The target is 7,8-dihydroneopterin aldolase from Alphaproteobacteria.

Target sequence: MGMGLNFANADKNERHVFIHGMKLKASIGIFDHEKARKQMIIIDVDLVVDDVPHDDDIENVVNYKLIVEDIEAYVEAGHVLLVEAMAEKIADICLKDEKVKRALVKIEKPEAFIHVGGVGVAVERCRD

Starting nanobody, numbered sequentially along the chain: EVQLVESGGGLVQAGGSLRLSCVASGITLENAVTAWYRQPPGNERDWVATIGSYITMEADSVKGRFTVSRDNAKNTLYLQMNSLEPEDTATYYCWDFKNKIWGQGTLVTVSS

Predicted complex (target, then binder):
Amino acid sequence: MGMGLNFANADKNERHVFIHGMKLKASIGIFDHEKARKQMIIIDVDLVVDDVPHDDDIENVVNYKLIVEDIEAYVEAGHVLLVEAMAEKIADICLKDEKVKRALVKIEKPEAFIHVGGVGVAVERCRD
Amino acid sequence: EVQLVESGGGLVQAGGSLRLSCVASGITLENAVTAWYRQPPGNERDWVATIGSYITMEADSVKGRFTVSRDNAKNTLYLQMNSLEPEDTATYYCWDFKNKIWGQGTLVTVSS
């Protein structure tokens, strides 16, 4: 199921920016074995930003490199109990860029169950 | 060449405060993700705090007592440590995520 392309509305002059398939090793979960070792997670981020003229200037667009780097640092720090908390924090990181109007963050734990491709959560946050 | 140089460590009484500095060269901290870690005697390095373009985070064990910040004009990362406890005794290191470079560390000793 794809999140993303139905996300931005051209009638509202919106642009969709995305970071998909971001694979990281994370210390996450409530169980003792999860606290003892990192597991792979997959992060998808979909952002709605204003579709303003960029004039081929990096300063006029969302710098997803800075967002990716902050997400990587957040995930590498400490242990997070709930995937919901991680997804919410990542959405907050994205919204600190003033150009971002809305952030949808999906986190998947593909190693949680042998017979399941993955379990996870998606959260959406909007700028007020 | 990338270098990180920590300073400001020393001996301090429990309940006291100390400000650590990490001066960077070869990178511009404004666009970097950098962190403080600490290594208590005989233990592994533990994450303390991170500052990036959009995040400022402190570990739960130090939240409310330690604050990470930076001065972009001086290209310097800071760790303000308040209400110090003996378990805060450690060598404190700064870390640059992109280049995977550690500083040399500065020792903080908190006495009872």
């Amino acid at each position: 199921m794809g999140m993303g392309l139905n996300f931005a509305n051209a009638d509202k002059n919106e642009r969709h920016v995305f970071i998909h398939g971001m694979k990281l090793k994370a210390s996450i979960g409530i169980f003792d074995h999860e606290k003892a070792r990192k597991q792979m997670i997959i992060i998808d981020v979909d952002l709605v930003v204003d579709d303003v003229p960029h004039d081929d200037d990096i300063e006029n667009v969302v710098n997803y490199k800075l967002i990716v780097e902050d997400i990587e640092a957040y995930v590498e720090a400490g242990h997070v109990l709930l995937v919901e908390a991680m997804a919410e924090k990542i959405a907050d990181i994205c919204l600190k860029d003033e150009k971002v109007k809305r952030a949808l963050v999906k986190i998947e734990k593909p190693e949680a169950f042998i017979h399941v491709g993955g379990v996870g959560v998606a959260v959406e946050r909007c700028r007020d | 060449e990338v270098q990180l140089v920590e300073s400001g460590g020393g001996l301090v009484q429990a309940g006291g405060s100390l400000r650590l500095s990490c001066v960077a060269s070869g990178i511009t901290l404004e666009n970097a993700v950098t962190a403080w870690y600490r290594q208590p005697p005989g233990n592994e390095r533990d994450w303390v705090a991170t500052i990036g373009s959009y995040i400022t985070m402190e570990a739960d064990s130090v939240k409310g007592r330690f604050t990470v910040s930076r001065d972009n004009a001086k290209n310097t990362l800071y760790l303000q440590m308040n209400s110090l406890e003996p378990e805060d005794t450690a060598t404190y290191y700064c870390w640059d995520f992109k280049n995977k470079i550690w500083g040399q560390g500065t020792l903080v000793t908190v006495s009872s």

Every structure here is modelled, and each effect on binding comes from a calculation rather than an experiment.

What happens when the starting nanobody, the current lead, receives p.Gly52Phe + p.Tyr54Val + p.Ile55Val in CDR2?

Result: The candidate is predicted to diminish binding sharply and is set aside. In the lead, the binder's Tyr54 lies against the target's Leu66, Ile67, Asp70, Ile93, Lys96 and Asp97. Its neighbor Ile55 also meets Asp70 and Ile93, while Gly52 just grazes Asp70. The candidate cannot be placed reliably on the target. Crowding at 52 and lost bulk at 54 and 55 are plausible causes, but cannot be separated.

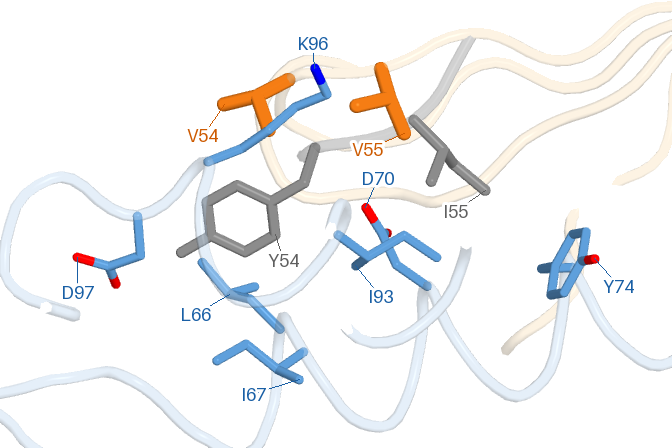
Mutations p.Tyr54Val + p.Ile55Val overlaid on the lead's pose near Asp70 and Ile93, with old side chains gray, new ones orange and target residues blue. Throughout, dashed lines are the polar contacts of just the one model drawn; the text follows the consensus of the predictions, so the two can differ.

What does p.Tyr54Met do on its own?

Result: It is expected to reduce affinity, so Tyr54 stays. Methionine keeps the backbone hydrogen bond to the target's Asp70 and still touches Lys96, but loses Leu66, Ile67, Ile93 and Asp97, including tyrosine's hydrogen bond to the last. A flexible chain seems a poor substitute for a broad ring with a polar tip.

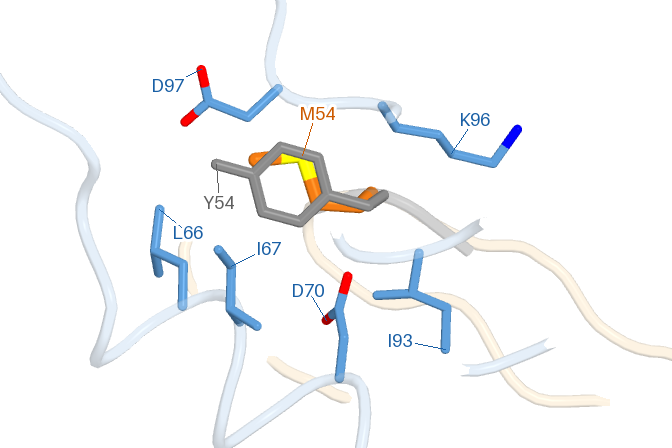
Mutation p.Tyr54Met beside the target's Leu66, Asp70, Ile93 and Lys96.

How does the neighboring position respond to p.Ile55Asn?

Result: Predicted binding is essentially unchanged, and the lead stands. Asparagine retains the backbone bond to the target's Asp70 and the contact with Ile93. It gives up close packing with Asp70 but adds a hydrogen bond to Lys89, and the binder's Met57 gains Ala73. These gains and losses may roughly cancel.

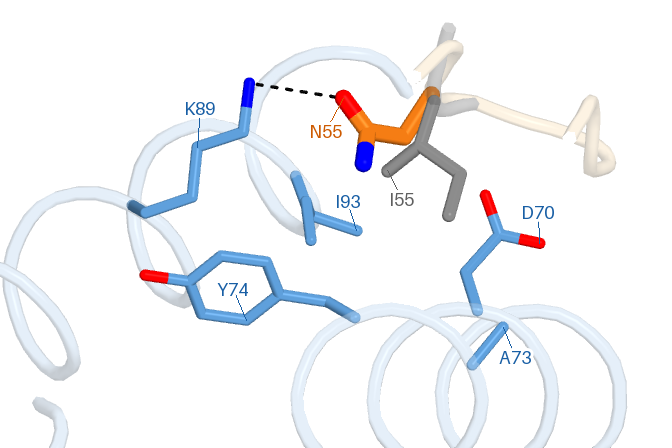
Mutation p.Ile55Asn among the target's Asp70, Lys89 and Ile93.

What about p.Phe97Lys in CDR3?

Result: This mutation is expected to enhance affinity, and the candidate becomes the current lead. Phenylalanine rested against the target's Ala73 and Glu76, whereas lysine only brushes Glu72 and Glu76. A positive charge probably suits this acidic stretch of helix even without close contact. The binder's Lys98 also ceases to sit near the target's like-charged Lys65, and Met57 picks up Ala73.

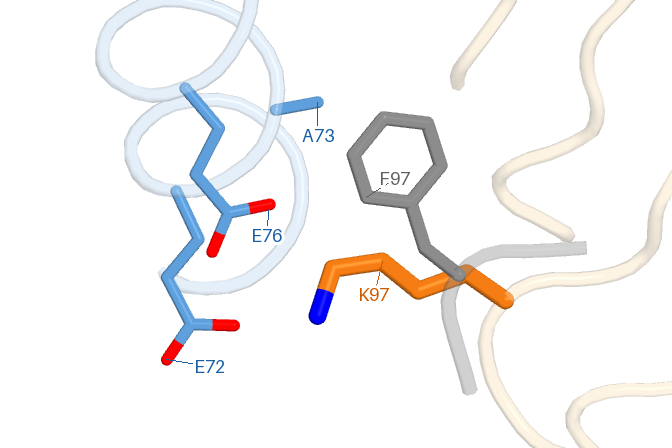
Mutation p.Phe97Lys facing the target's Glu72, Ala73 and Glu76.

With Lys97 carried forward, what follows from p.Ile55Lys in CDR2?

Result: A large reduction in affinity is expected, and the mutation is dropped. In the current lead, Ile55 nestles among the target's Asp70, Tyr74 and Ile93. With lysine, no dependable binding arrangement emerges. Neutral asparagine was tolerated earlier, so the likely trouble is a long, charged side chain in a partly hydrophobic spot near the target's Lys89.

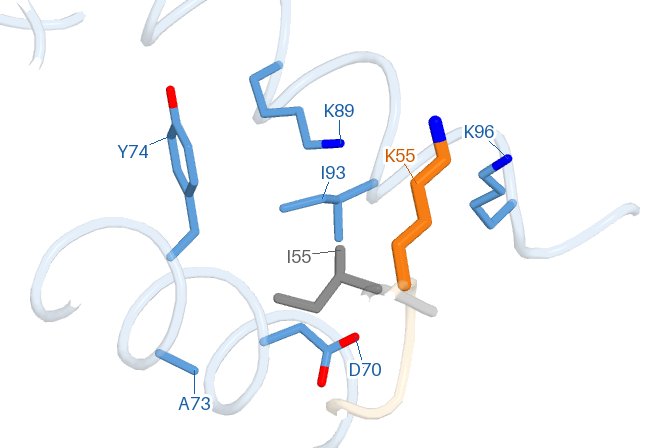
Mutation p.Ile55Lys overlaid on the lead's pose near the target's Asp70, Tyr74, Lys89 and Ile93.

How does p.Asn31Phe + p.Ser53Arg + p.Tyr54Leu fare across CDR1 and CDR2?

Result: The combination is predicted to diminish binding greatly and is discarded. Arg53 forms a salt bridge with the target's Asp97, but the backbone bonds from binder positions 53 and 55 to Asp70 disappear. Leu54 misses Leu66, Ile67 and Ile93, and Phe31 only skims Leu66 and Glu69. The new salt bridge apparently cannot pay for the combined losses.

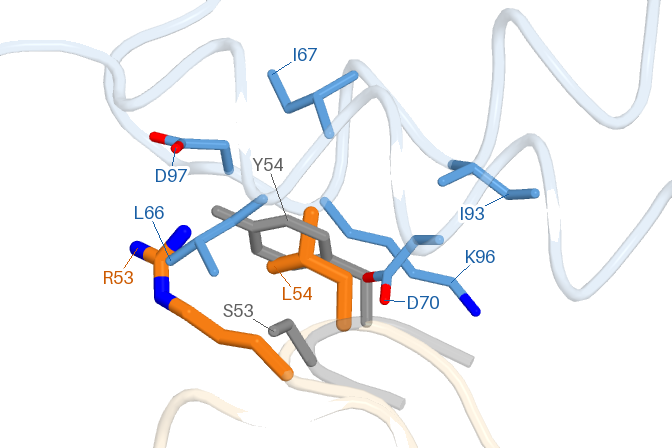
Mutations p.Ser53Arg + p.Tyr54Leu near the target's Leu66, Asp70 and Asp97.

What comes of p.Tyr54Arg + p.Ile55Tyr in CDR2?

Result: Expected affinity falls steeply, and the lead is retained. The original pair covers the target's Leu66, Ile67, Tyr74 and Ile93 and bonds to Asp70 through its backbone. The replacement pair yields no trustworthy pose. Charge at 54 or bulk at 55 could be responsible.

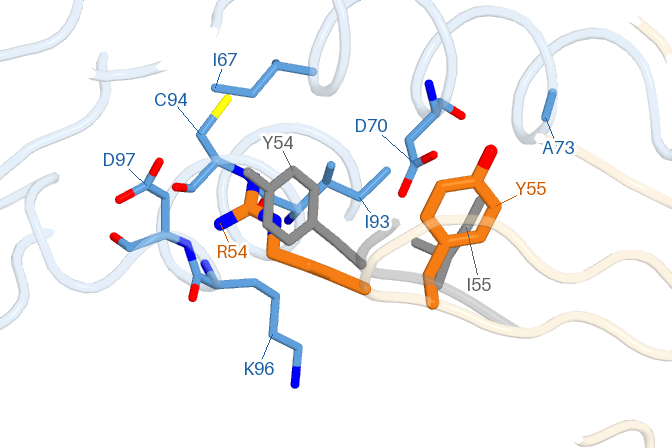
Mutations p.Tyr54Arg + p.Ile55Tyr overlaid on the lead's pose near the target's Asp70, Ile93 and Lys96.

What is the effect of p.Asn31Arg in CDR1?

Result: No appreciable change in binding is predicted, so Asn31 remains. Arginine preserves the contact with the target's Leu66 and reaches Glu59 for a salt bridge, while the binder's Ile55 gains Lys89. Exposed salt bridges often contribute little because water competes for both charges, which may be the case here.

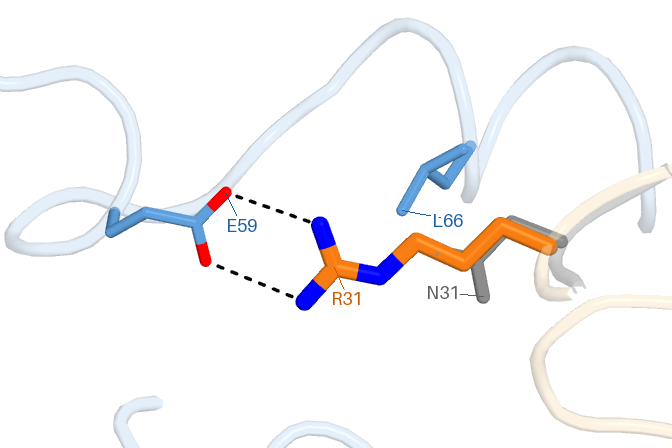
Mutation p.Asn31Arg with the target's Glu59 and Leu66.

Further along CDR2, what does p.Met57Val do?

Result: Affinity is expected to stay about level, and the lead does not change. Methionine lies across the target's Ala73, Tyr74 and Ala77, while the shorter valine scarcely reaches Ala77. The binder's Ile55 again gains Lys89. Losing so much contact at no evident cost suggests that Met57 contributes little.

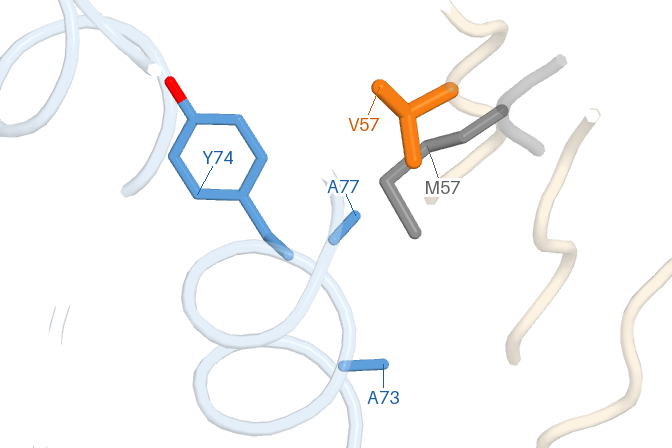
Mutation p.Met57Val opposite the target's Ala73, Tyr74 and Ala77.

How does CDR2 take p.Thr50Phe + p.Tyr54Trp + p.Ile55Leu?

Result: Together they are predicted to diminish binding and are not kept. Phe50 covers the target's Ala73, Tyr74 and Ala77, where threonine only grazed Ala73, and Met57 loses its Ala73 contact. Leu55 reproduces isoleucine's contacts. Trp54 holds Lys96, Asp97 and the Asp70 backbone bond but leaves Leu66, Ile67 and Ile93. That makes tryptophan a reasonable suspect, though it is not tested alone.

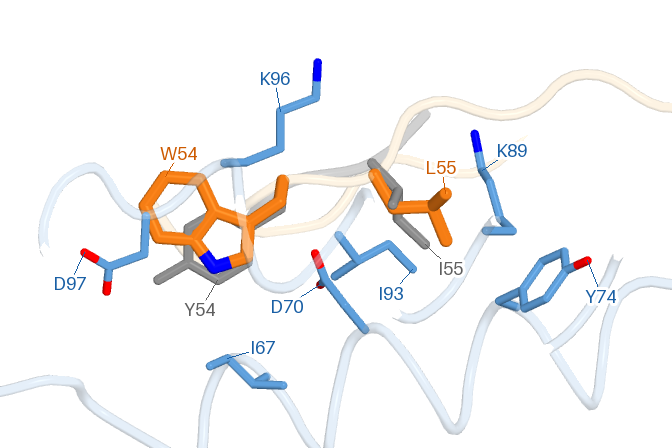
Mutations p.Tyr54Trp + p.Ile55Leu near the target's Asp70, Tyr74, Ile93 and Lys96.

What happens with p.Tyr54Ile alone?

Result: The mutation is expected to reduce affinity severely, and Tyr54 stays. Yet isoleucine preserves the contacts with the target's Leu66, Ile67, Asp70, Ile93 and Lys96, along with the backbone bond. It loses Asp97, and the binder's Met57 loses Ala77. These modest changes do not explain so large a drop.

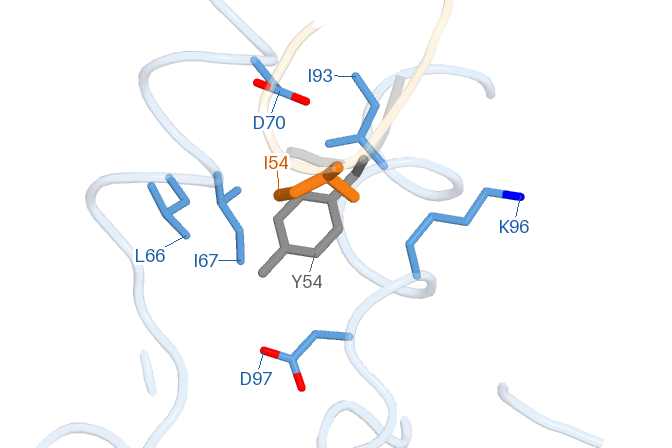
Mutation p.Tyr54Ile among the target's Leu66, Ile67, Asp70, Ile93 and Asp97.

What do p.Ser53Met + p.Met57Phe bring to CDR2?

Result: Diminished binding is predicted, so neither is adopted. Met53 adds the target's Glu69 to serine's contacts, and Phe57 trades Ala77 for Lys89. Elsewhere, the binder's Asn31 loses Leu66, Tyr54 loses Ile93, and Ile55 no longer presses against Asp70. The larger side chains may nudge their neighbors out of place.

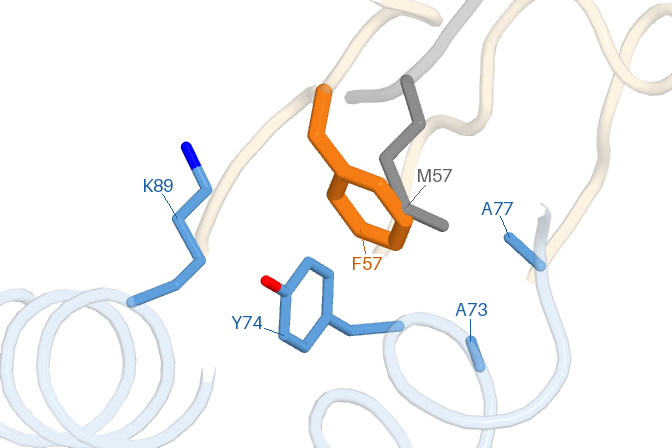
Mutation p.Met57Phe beside the target's Ala73, Tyr74, Ala77 and Lys89.

How does a different ring behave, with p.Tyr54His?

Result: It is expected to reduce affinity, leaving the lead in place. Histidine keeps only the backbone bond to the target's Asp70 and a contact with Lys96, and Ile55 loses its own bond to Asp70. A smaller, more polar ring seems unable to span the surface that tyrosine covers.

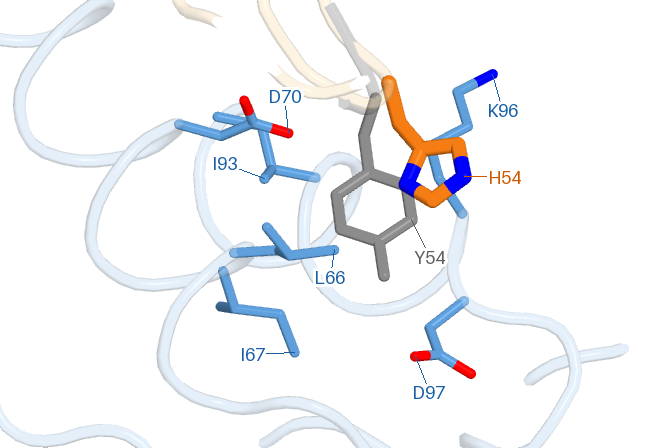
Mutation p.Tyr54His near the target's Asp70, Ile93 and Lys96.

Back in CDR3, what about p.Asn99Thr?

Result: Predicted binding hardly moves, and Asn99 is retained. Neither side chain makes a lasting contact with the target, so exchanging one small polar residue for another probably leaves the interface undisturbed.

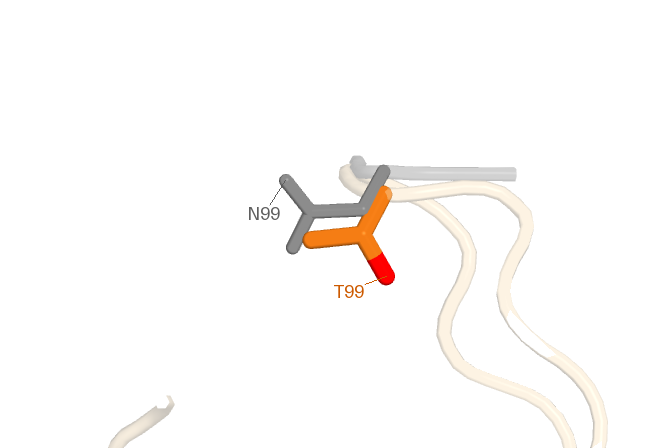
Mutation p.Asn99Thr, with no target residue near enough to draw.

Where does p.Asn31Glu + p.Gly52His + p.Ser53Tyr take the design?

Result: These CDR1 and CDR2 mutations are predicted to diminish binding drastically and are left behind. In the lead, Asn31 and Ser53 touch the target's Leu66, Ser53 makes a backbone bond to Asp70, and Gly52 skims that aspartate. The candidate settles into no convincing complex. Rings at 52 and 53 may crowd the helix, or Glu31 may be repelled by its acidic residues.

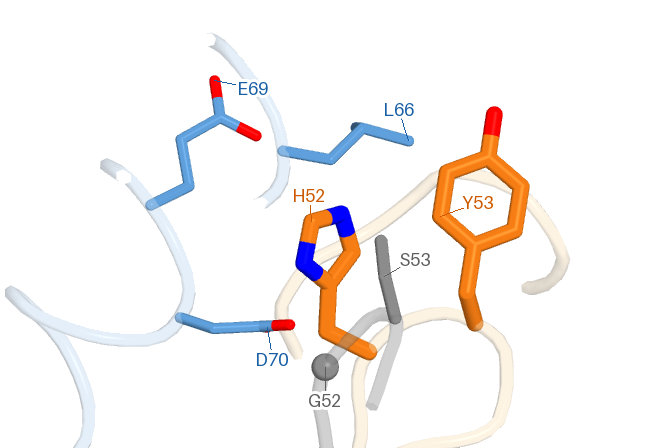
Mutations p.Gly52His + p.Ser53Tyr overlaid on the lead's pose near the target's Leu66, Glu69 and Asp70.

What is the outcome of p.Ala32Arg + p.Ile55Leu + p.Thr56Arg in the same loops?

Result: The set is predicted to boost binding, and this candidate becomes the current lead. Leu55 keeps the target's Asp70 and Tyr74 while exchanging Ile93 for Ala73. Arg56 comes just within reach of Lys89, which threonine did not, and Arg32, like alanine, makes no stable contact. Tyr54 loses its close packing with Asp70, and Met57 loses Ala73. The contacts offer no clear explanation, and no single mutation can take the credit.

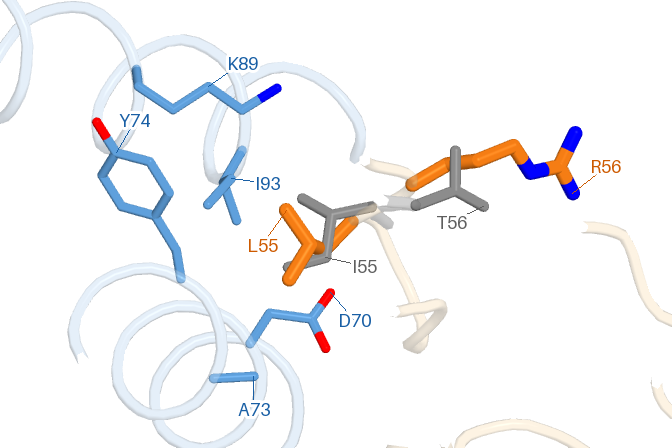
Mutations p.Ile55Leu + p.Thr56Arg near the target's Asp70, Ala73, Tyr74 and Lys89.

On that background, what do p.Met57Val + p.Lys97Arg do in CDR2 and CDR3?

Result: Enhanced affinity is expected, and the candidate takes over as the current lead. Lys97 by now forms a salt bridge with the target's Glu76, and arginine's broad charged group engages both Glu72 and Glu76. Val57 withdraws from Tyr74 and Ala77, while Leu55 gains Ile93 and Arg56 makes a backbone hydrogen bond to Lys89. Because p.Met57Val alone was neutral, Arg97 is the likelier contributor, although that comparison used an earlier lead.

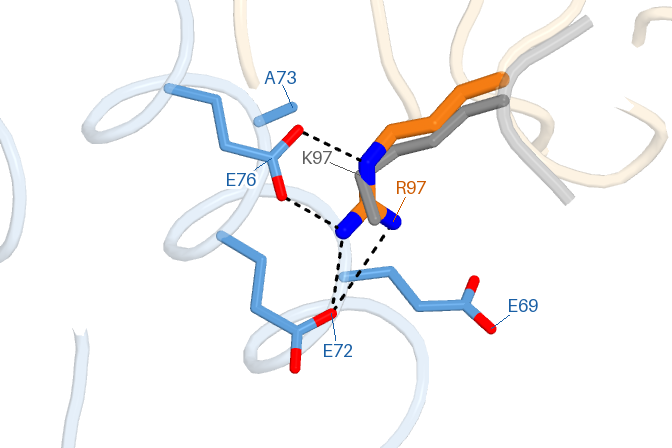
Mutation p.Lys97Arg facing the target's Glu72 and Glu76.

What does p.Leu55Lys do in this version of CDR2?

Result: Binding is predicted to diminish markedly, so Leu55 stays. Leucine fits among the target's Asp70, Ala73, Tyr74 and Ile93, whereas lysine again leaves the complex without a reliable pose. The same outcome on different backgrounds supports the inference that this spot disfavors a positive charge.

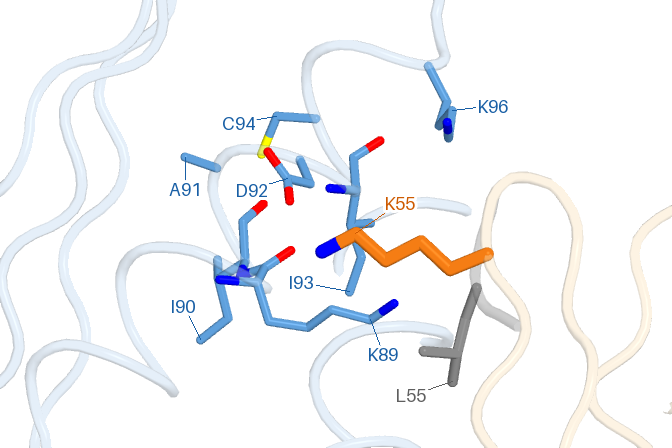
Mutation p.Leu55Lys overlaid on the lead's pose near the target's Lys89, Ile93 and Lys96.

The best design overall carries p.Ala32Arg + p.Ile55Leu + p.Thr56Arg + p.Met57Val + p.Phe97Arg relative to the start. It is expected to enhance affinity greatly, and its interface is modelled with confidence.

Final sequence: EVQLVESGGGLVQAGGSLRLSCVASGITLENRVTAWYRQPPGNERDWVATIGSYLRVEADSVKGRFTVSRDNAKNTLYLQMNSLEPEDTATYYCWDRKNKIWGQGTLVTVSS

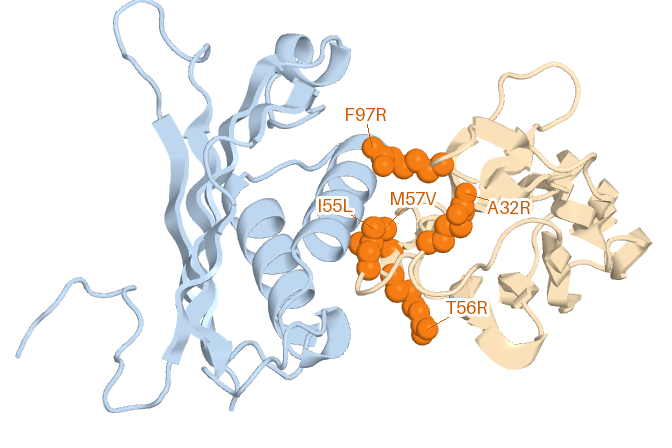
The whole final complex, with the target pale blue, the binder pale orange and side chains that differ from the start as orange spheres.

What, then, does this target want from a binder? The predictions favor a CDR2 whose backbone at positions 53 to 55 hydrogen-bonds to the target's Asp70. Position 54 calls for tyrosine, which in the final model spans Leu66, Ile67, Ile93 and Lys96 and hydrogen-bonds to Asp97. Every candidate that replaces it fares worse. Position 55 suits a medium-sized, uncharged side chain against Tyr74 and Ile93, such as leucine or isoleucine, with asparagine tolerated on the starting background. Position 97 favors a positive charge facing Glu72 and Glu76, supplied by arginine in the best design.

Around that core, the binder's Asn31 touches Leu66, Val33 meets Glu69 and Ala73, the framework residue Trp47 rests against Ala77 and Gly78, and Arg56 makes a backbone bond to Lys89. Positions 31, 57 and 99 each accept the substitution tried there alone. The predictions argue against lysine at 55 and, less firmly because they appear only in combinations, against bulky residues at 52 and 53. They also discourage pursuing an extra salt bridge or hydrophobic contact at the expense of Tyr54 and the bonds to Asp70.